Designing an antibody against a Megamonas DUF1659 protein

The surface this antibody covers on its target, a DUF1659 domain-containing protein from Megamonas, combines a loop bearing a tyrosine, a largely hydrophobic helix face and a strand with two glutamates. The structures here are computational predictions, and every outcome comes from scoring their interfaces, not from an experiment.

Target: MAVKKNAECEIIIKVETGTTSTGKASYSSRSFGYINPSLAEDDILDIGQKIAGLQKYNLGSVNRQDTAEIAAE

Starting antibody variable domains: VH: EVQLVQSGAEVKKPGSSVKVSCKASGGNLKIDGISWVRQAPGQGLEWMGAIFSLFRSINYAQKFQGRVTITADESTSTAYMELSSLRSEDTAVYYCARINILGLFIDYWGQGTLVTVSS VL: NFMLTQPHSVSESPGKTVTISCTRSSGSIDSNNLQWYQQRPGSAPTTVIYEGSNRFSGVPDRFSGSIDSSSNSASLTISGLKTEDEADYYCQSDDQRGRVWIFGGGTKLTVL

The predicted pose of the binder on its target:
Amino acid sequence: MAVKKNAECEIIIKVETGTTSTGKASYSSRSFGYINPSLAEDDILDIGQKIAGLQKYNLGSVNRQDTAEIAAE
Amino acid sequence: EVQLVQSGAEVKKPGSSVKVSCKASGGNLKIDGISWVRQAPGQGLEWMGAIFSLFRSINYAQKFQGRVTITADESTSTAYMELSSLRSEDTAVYYCARINILGLFIDYWGQGTLVTVSS
Amino acid sequence: NFMLTQPHSVSESPGKTVTISCTRSSGSIDSNNLQWYQQRPGSAPTTVIYEGSNRFSGVPDRFSGSIDSSSNSASLTISGLKTEDEADYYCQSDDQRGRVWIFGGGTKLTVL
């Protein structure tokens, strides 16, 4: 049976840092790779919101990216 | 301005444990990280691990995995590092240091705590 | 993991300029996670440069940091050397995720 090993989680937030030529918000990504992979989405959203608040940016989205090695048991 | 004040020097016997405290003022341990770095006599800086309360994570250097425990008490703004199964080569000055969570770099250092391990 | 290699020692006369190198063994050096610390004898380290070239609060502008991607190295440059600059200097970086932090071996600067 295959299992996950060495699971990692990264929070990626999209924050508004400018305006496009058509007047729409333009976004930049910020990533933080120390996240406990077992956190629920409520926690991930909360963390992303707090980071955006500390940077005083308007938050566009909070995303998580999970990676893991897939190995035999 | 952030200040980190560490507990006093300790003399320990091999096989015992030591717990060093690091009280932060002017910062917020709910947000800021705390890194632990040691320096043996005449040697360079060696990273031991860090706690990031905002990220709910603790990372340990592989060399110390299993012997080191890093914790924080946000209500007292105090971080702790406990190193077990002490050996003579663990004789060092132990520093705590604040990690700026936005840039992930150390900005302020504690004064250091000398731990001497001798029989 | 990677290594950060620094010269063991450098020396220079007051008023002159010195450059301390820091070469990364694997992976590309990145200004976003390259720091420099100063440690005077008997004292705790203090932060001098963060993120490659930014001077930390209170650091004189005669201290500067730079990155050379072609040699995969960073440099700390101290101009107008003063005797108070005599110290050990450490570079530091991480694995881009902060889970593995690496210090260089340190460079002893002597101001003669």
């Amino acid at each position: 049976m295959a299992v996950k090993k060495n699971a990692e989680c990264e929070i990626i937030i999209k924050v508004e840092t400018g305006t496009t030529s058509t007047g729409k918000a333009s976004y930049s990504s910020r990533s933080f790779g120390y996240i406990n992979p077992s956190l629920a989405e409520d926690d991930i959203l909360d963390i992303g919101q707090k980071i955006a608040g500390l940077q005083k940016y308007n938050l566009g989205s909070v995303n998580r990216q999970d990676t893991a090695e897939i190995a035999a048991e | 301005e952030v200040q980190l004040v560490q507990s006093g020097a300790e003399v320990k016997k091999p096989g015992s444990s030591v717990k060093v405290s690091c009280k932060a003022s002017g910062g917020n341990l709910k947000i800021d990280g705390i890194s632990w770095v040691r320096q043996a006599p005449g040697q360079g800086l060696e990273w031991m691990g860090a706690i990031f309360s905002l990220f709910r994570s603790i990372n340990y250097a592989q060399k110390f995995q299993g012997r080191v425990t890093i914790t924080a008490d946000e209500s007292t703004s105090t971080a702790y590092m406990e190193l077990s199964s002490l050996r003579s080569e663990d004789t060092a000055v132990y520093y705590c240091a604040r990690i700026n969570i936005l840039g992930l770099f150390i900005d302020y250092w504690g004064q250091g705590t000398l731990v001497t391990v001798s029989s | 993991n990677f290594m950060l290699t620094q010269p063991h020692s450098v020396s220079e006369s007051p008023g002159k300029t010195v450059t301390i190198s820091c070469t990364r063994s694997s992976g590309s050096i990145d200004s976003n996670n390259l720091q420099w610390y100063q440690q005077r004898p008997g004292s705790a380290p203090t932060t001098v440069i963060y993120e490659g070239s930014n001077r930390f609060s209170g650091v004189p502008d005669r201290f500067s940091g730079s990155i050379d991607s072609s040699s995969n190295s960073a440099s700390l440059t101290i101009s107008g050397l003063k005797t108070e600059d005599e110290a050990d200097y450490y570079c530091q970086s991480d694995d881009q995720r902060g889970r593995v932090w690496i210090f260089g071996g340190g460079t002893k600067l002597t101001v003669l």

Residues are numbered sequentially along each chain, without an antibody numbering scheme. Each mutant is built on the running best, initially the starting design, and compared with it.

The first mutant changes heavy-chain Phe52 to Pro and Arg56 to Ser in CDR-H2, where the original residues lie against target Tyr34 and Leu39, respectively. It scores below the start and has no reliable pose. Proline may distort the loop as well as remove an aromatic contact, but the two substitutions cannot be judged separately.

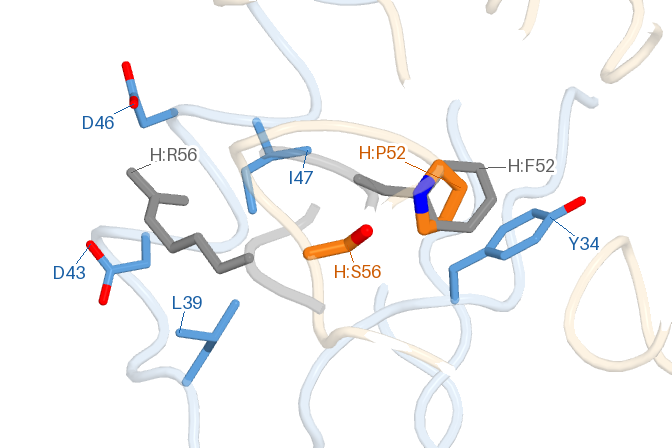
Heavy-chain Phe52 to Pro and Arg56 to Ser are overlaid on the earlier pose, with old side chains gray, new ones orange and target residues, including Tyr34 and Leu39, blue. Throughout, dashed lines are the polar contacts of just the one model drawn; the text follows the consensus of the predictions, so the two can differ.

Next come heavy-chain Phe55 to Ile and Asn59 to Leu, also in CDR-H2. Phe55 nestles among target Phe32, Tyr34, Ile35, Ile47 and Ile51, while Asn59 only grazes Tyr34. The result is a predicted loss, with the antibody's placement uncertain. Isoleucine is hydrophobic but may fill this patch less well than a flat ring.

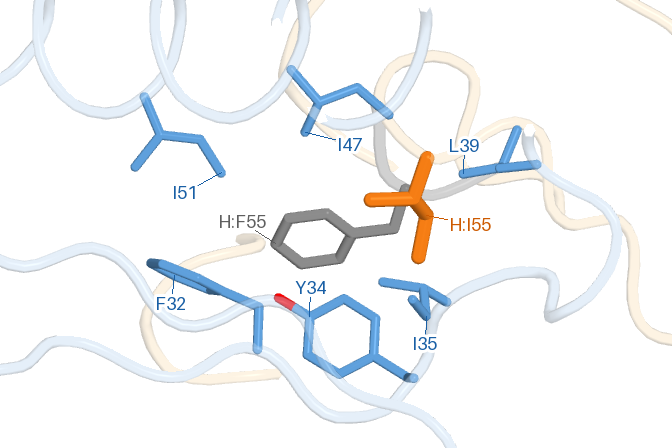
Heavy-chain Phe55 to Ile is shown among target Phe32, Tyr34, Ile35, Ile47 and Ile51.

Heavy-chain Leu54 to Lys alters a CDR-H2 residue that brushes target Ile47, Lys50 and Ile51, and heavy-chain Leu104 to Tyr alters a CDR-H3 contact with target Tyr34. Together they score below the start. No dependable pose emerges, though a positive charge near target Lys50 could be unfavorable.

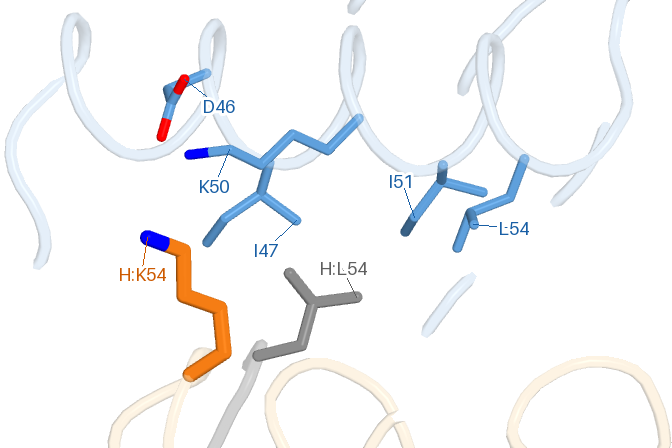
Heavy-chain Leu54 to Lys appears beside target Ile47, Lys50 and Ile51.

Another mutant combines heavy-chain Ile31 to Phe in CDR-H1 with Ser57 to Glu in CDR-H2. Ile31 rests on target Leu54, and Ser57 hydrogen-bonds to the backbone of target Tyr34. A predicted loss follows, and the new contacts are uncertain. Either larger side chain might crowd its site.

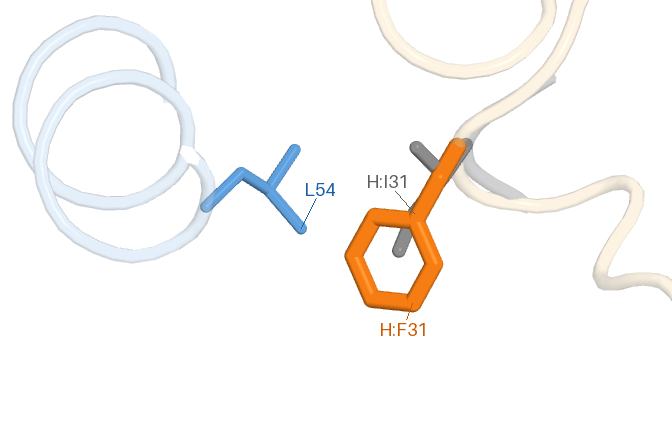
Heavy-chain Ile31 to Phe is overlaid on the earlier pose near target Leu54.

In CDR-L3, light-chain Gly98 to Arg is paired with Arg99 to His. The Gly98 backbone hydrogen-bonds to target Tyr34, and Arg99 forms a salt bridge with target Glu8. This mutant scores far above the start and becomes the running best. Arg98 now just reaches Glu8, and His99 lies against Tyr34. Light-chain Gln96 gains contact with Tyr34 and a hydrogen bond to the target Gly33 backbone, while heavy-chain Phe55 loses its packing against target Ile51. The loop may be settling into a better arrangement, though neither substitution can take the credit alone.

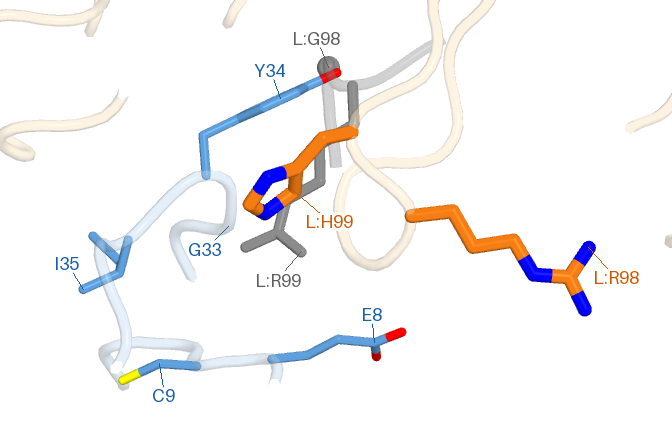
Light-chain Gly98 to Arg and Arg99 to His are shown with target Glu8, Gly33 and Tyr34.

On this background, heavy-chain Asn59 to Asp accompanies light-chain Arg97 to Lys. Both original residues make only glancing contacts, Asn59 with target Tyr34 and Arg97 with target Glu8 and Thr67. The predicted loss is large, and the pose is unreliable. Such light contacts do not explain the size of the drop.

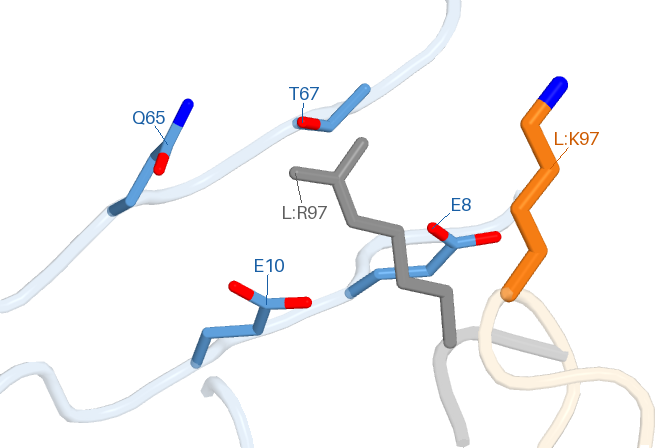
Light-chain Arg97 to Lys is overlaid on the earlier pose near target Glu8, Glu10 and Thr67.

The next mutant changes heavy-chain Arg56 to Phe and returns light-chain His99 to Arg. Arg56 leans on target Leu39 and bonds through its backbone to target Asn36, while His99 contacts target Tyr34. The pair brings a predicted gain, and both are carried forward. Phe56 keeps the old contacts and adds packing against Asn36. Arg99 stays on Tyr34 and hydrogen-bonds to the target Ile35 backbone. A nonpolar ring beside Leu39, the added bond, or both could be responsible.

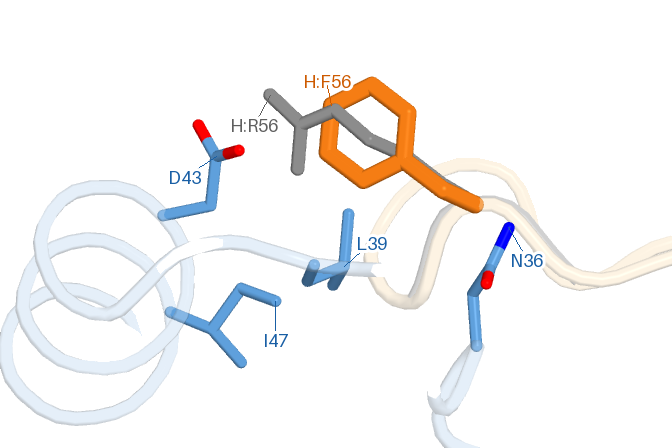
Heavy-chain Arg56 to Phe appears with target Asn36, Leu39, Asp43 and Ile47.

Heavy-chain Phe55 to Met is then tried with Ile101 to Val in CDR-H3. Phe55 contacts target Phe32, Tyr34, Ile35 and Ile47, whereas Ile101 skims target Phe32 and Leu54. The mutant scores far below the running best. Met55 no longer packs against Phe32 or Ile47, Val101 makes no stable contact, and heavy-chain Phe56 trades packing against target Asn36 for Ile47. Poorer coverage of the hydrophobic patch is a likely cause.

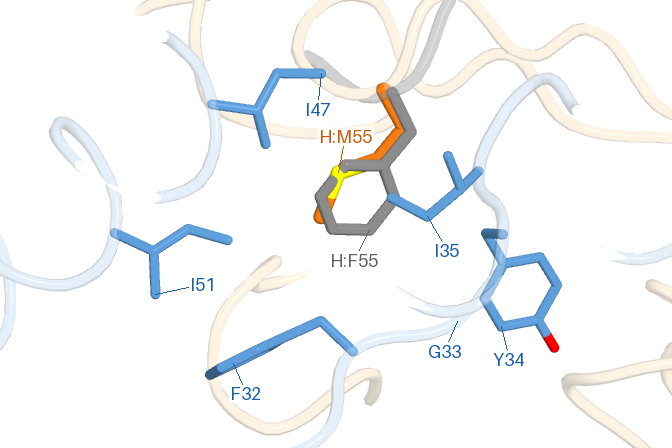
Heavy-chain Phe55 to Met is shown among target Phe32, Tyr34, Ile35 and Ile47.

Heavy-chain Phe52 to Ile and Ser57 to Asn both alter neighbors of target Tyr34. Phe52 presses against it, while Ser57 bonds to its backbone and contacts target Asn36. A large predicted loss results, with no trustworthy pose. The site may need the ring, the small hydroxyl side chain, or both.

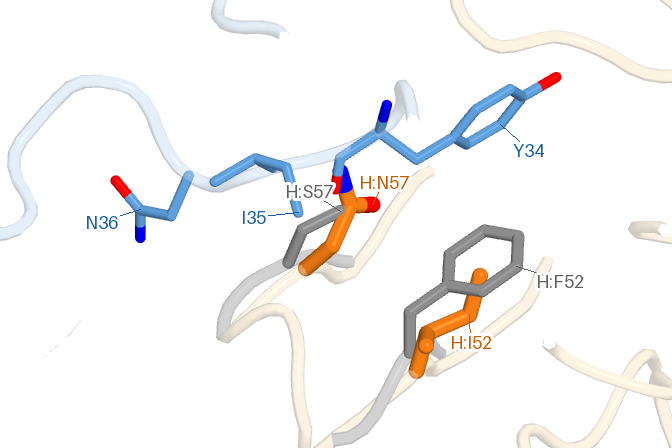
Heavy-chain Phe52 to Ile and Ser57 to Asn appear beside target Tyr34, Ile35 and Asn36.

Heavy-chain Leu102 to Met comes with light-chain Val100 to Phe. Leu102, in CDR-H3, sits on target Leu54 and Gln55, and Val100 grazes target Tyr34. This pair scores below the running best. Both new residues keep those contacts, and others appear, including heavy-chain Leu54 against target Lys50, although heavy-chain Phe56 loses its packing against target Asn36. The contacts offer no clear explanation.

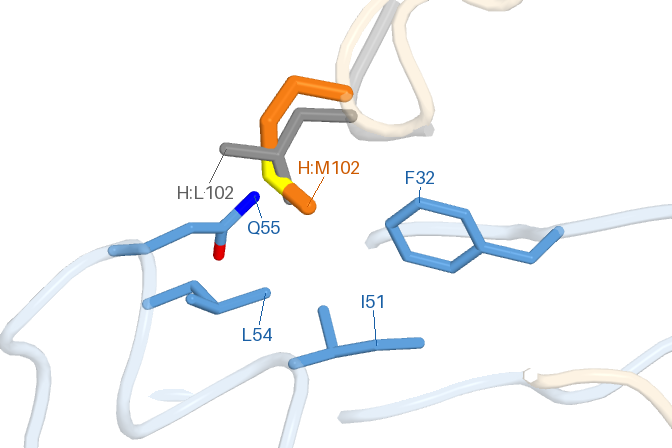
Heavy-chain Leu102 to Met is shown with target Phe32, Ile51, Leu54 and Gln55.

The following mutant carries heavy-chain Phe55 to His and light-chain Gln96 to Arg. Phe55 occupies the hydrophobic patch, and Gln96 contacts target Tyr34 and bonds to the target Gly33 backbone. It scores far below the running best and cannot be placed with confidence. Burying a more polar ring or disturbing the glutamine's bond could each be costly.

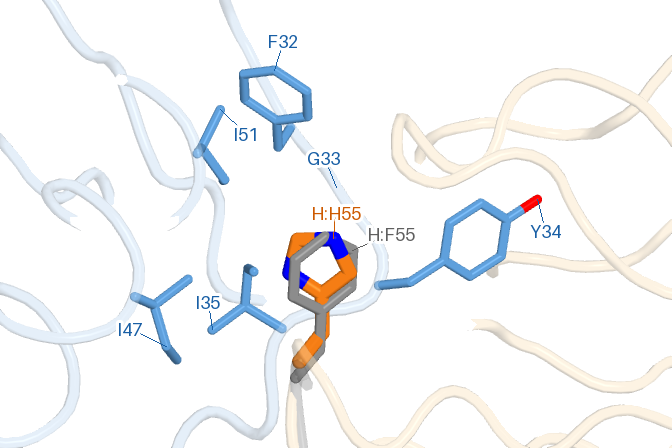
Heavy-chain Phe55 to His is overlaid on the earlier pose among target Phe32, Tyr34, Ile35 and Ile47.

Heavy-chain Phe55 to Val, on its own, replaces the ring that touches target Phe32, Tyr34, Ile35 and Ile47. The predicted loss is large, and this time it belongs to one substitution. The pose is uncertain, but valine is probably too short to span the patch.

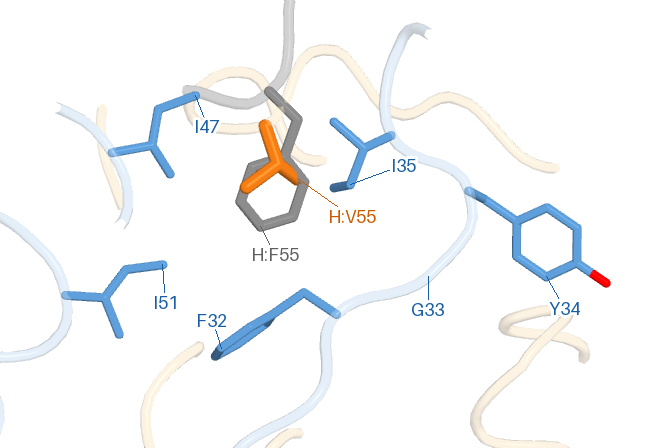
Heavy-chain Phe55 to Val appears among target Phe32, Tyr34, Ile35 and Ile47.

Heavy-chain Phe52 to Val is combined with light-chain Trp101 to Gln. Both original residues engage target Tyr34, Phe52 by packing and Trp101 by a hydrogen bond. The mutant scores far below the running best, without a reliable pose. Removing two aromatic neighbors at once may leave the tyrosine poorly enclosed.

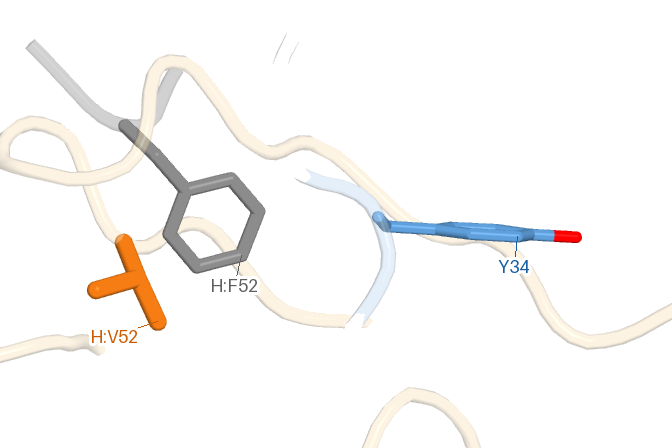
Heavy-chain Phe52 to Val is shown beside target Tyr34.

Light-chain Arg99 to Leu changes a single residue, which lies against target Tyr34 and bonds to the target Ile35 backbone. The outcome is a predicted loss. Leucine preserves the packing but loses the hydrogen bond, and heavy-chain Ile31 picks up contact with target Leu54. Arginine's polar tip therefore seems useful here.

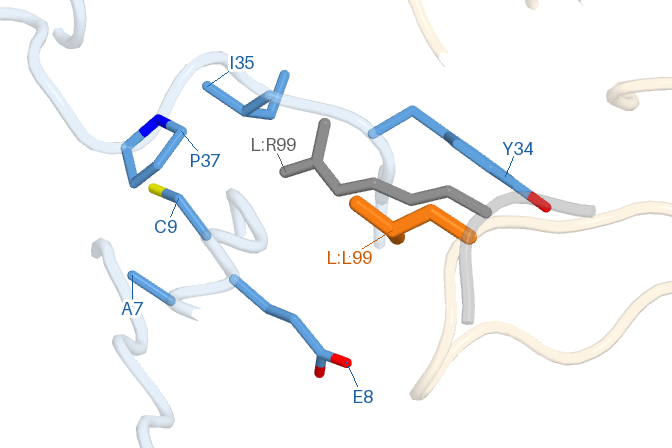
Light-chain Arg99 to Leu appears with target Ala7, Tyr34, Ile35 and Pro37.

Heavy-chain Phe52 to Lys and light-chain Arg99 to Lys replace two residues resting on target Tyr34, the arginine also bonding to target Ile35. Together they give a large predicted loss and no dependable pose. Exchanging a ring for a charge is the more drastic change, but its share is unknown.

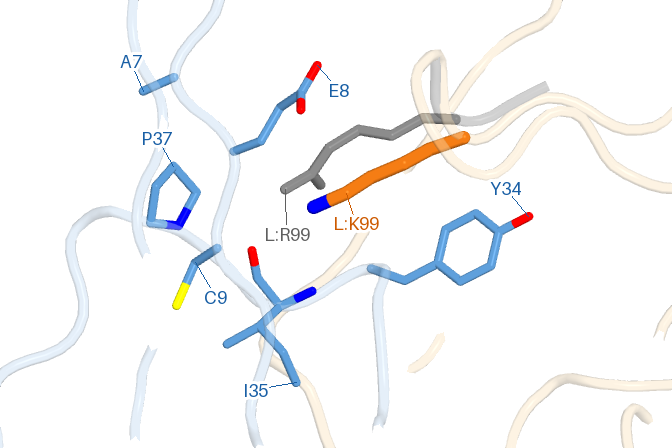
Light-chain Arg99 to Lys is overlaid on the earlier pose near target Ala7, Tyr34 and Ile35.

Light-chain Trp101 to Met, alone, replaces a CDR-L3 residue that hydrogen-bonds to target Tyr34. It scores above the running best and is kept. Methionine only brushes Tyr34, but light-chain Asp94 now packs against that tyrosine, light-chain Gln96 forms a backbone-to-backbone hydrogen bond with it, and heavy-chain Leu104 reaches target Phe32. A slimmer, more flexible side chain may let its neighbors settle closer.

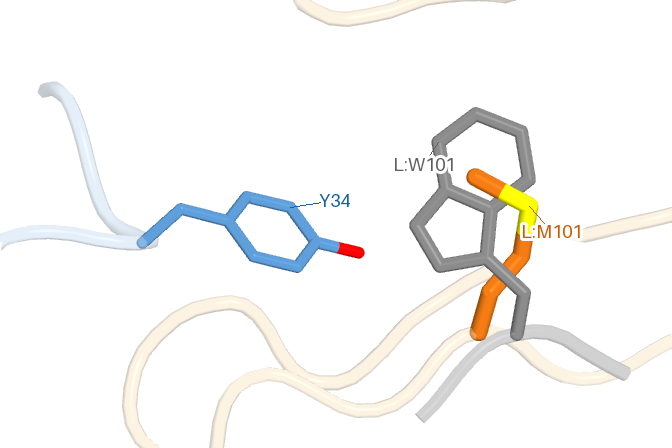
Light-chain Trp101 to Met is shown beside target Tyr34.

Heavy-chain Phe55 to Trp is tried with Ser57 to Glu. Phe55 covers the hydrophobic patch, again including target Ile51, and Ser57 contacts target Asn36 and bonds to the Tyr34 backbone. The mutant scores far below the running best, and its placement is unclear. Either replacement may be too bulky.

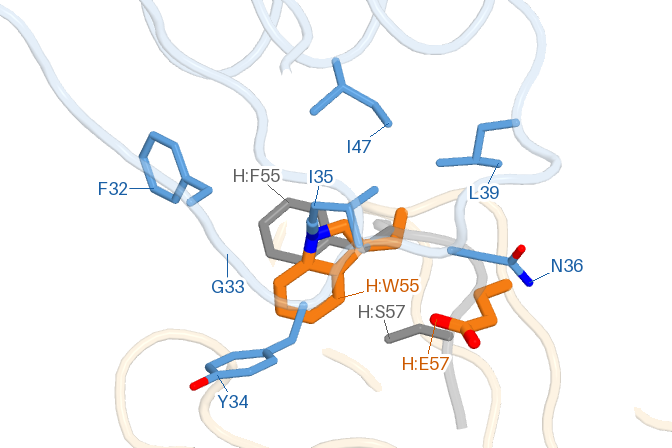
Heavy-chain Phe55 to Trp and Ser57 to Glu appear with target Phe32, Tyr34, Asn36 and Ile47.

Heavy-chain Phe55 to Asp and Phe56 to Ile replace adjacent rings, the first on the hydrophobic patch and the second on target Leu39. A large predicted loss follows, with no reliable pose. A carboxylate is probably ill suited to these nonpolar surroundings, though the isoleucine may contribute.

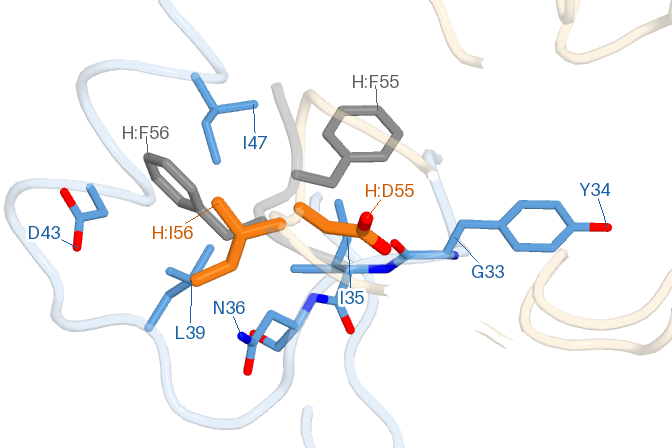
Heavy-chain Phe55 to Asp and Phe56 to Ile are overlaid on the earlier pose near target Ile35, Asn36, Leu39 and Ile47.

The best design overall carries heavy-chain Arg56 to Phe, light-chain Gly98 to Arg and light-chain Trp101 to Met. It scores far above the start, and its interface is predicted with confidence.

Final design: VH: EVQLVQSGAEVKKPGSSVKVSCKASGGNLKIDGISWVRQAPGQGLEWMGAIFSLFFSINYAQKFQGRVTITADESTSTAYMELSSLRSEDTAVYYCARINILGLFIDYWGQGTLVTVSS VL: NFMLTQPHSVSESPGKTVTISCTRSSGSIDSNNLQWYQQRPGSAPTTVIYEGSNRFSGVPDRFSGSIDSSSNSASLTISGLKTEDEADYYCQSDDQRRRVMIFGGGTKLTVL

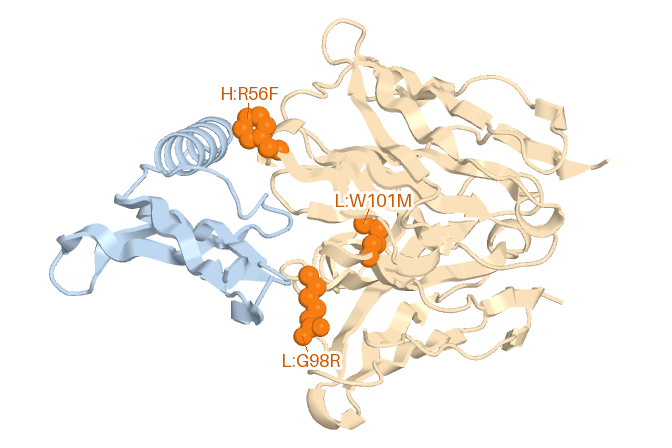
The final complex shows the target in pale blue and the antibody in pale orange, with side chains that differ from the start as orange spheres.

Against this target, the predictions favor hydrophobic coverage from the heavy chain. Heavy-chain Phe55 spans target Phe32, Tyr34, Ile35, Ile47 and Ile51, and every mutant replacing it scores lower, although only valine is tested alone. Around it, the favored heavy chain has Phe52 against target Tyr34, Phe56 against target Leu39, Leu102 and Leu104 against target Leu54 and Phe32, and a small Ser57 bonding to the Tyr34 backbone. The evidence for these supporting positions comes from paired substitutions.

From the light chain, the predictions favor polar and positive side chains. Light-chain Asp94 and Gln96 hydrogen-bond to the target's tyrosine loop, while Arg97 and Arg98 form salt bridges with target Glu10 and Glu8. Light-chain Arg99 combines packing with a bond to the target backbone, at Ala7 in the final model, and light-chain position 101 does better with methionine than tryptophan. The predictions argue against small or polar residues on the hydrophobic patch, larger residues in place of heavy-chain Ser57, and a purely nonpolar side chain at light-chain position 99.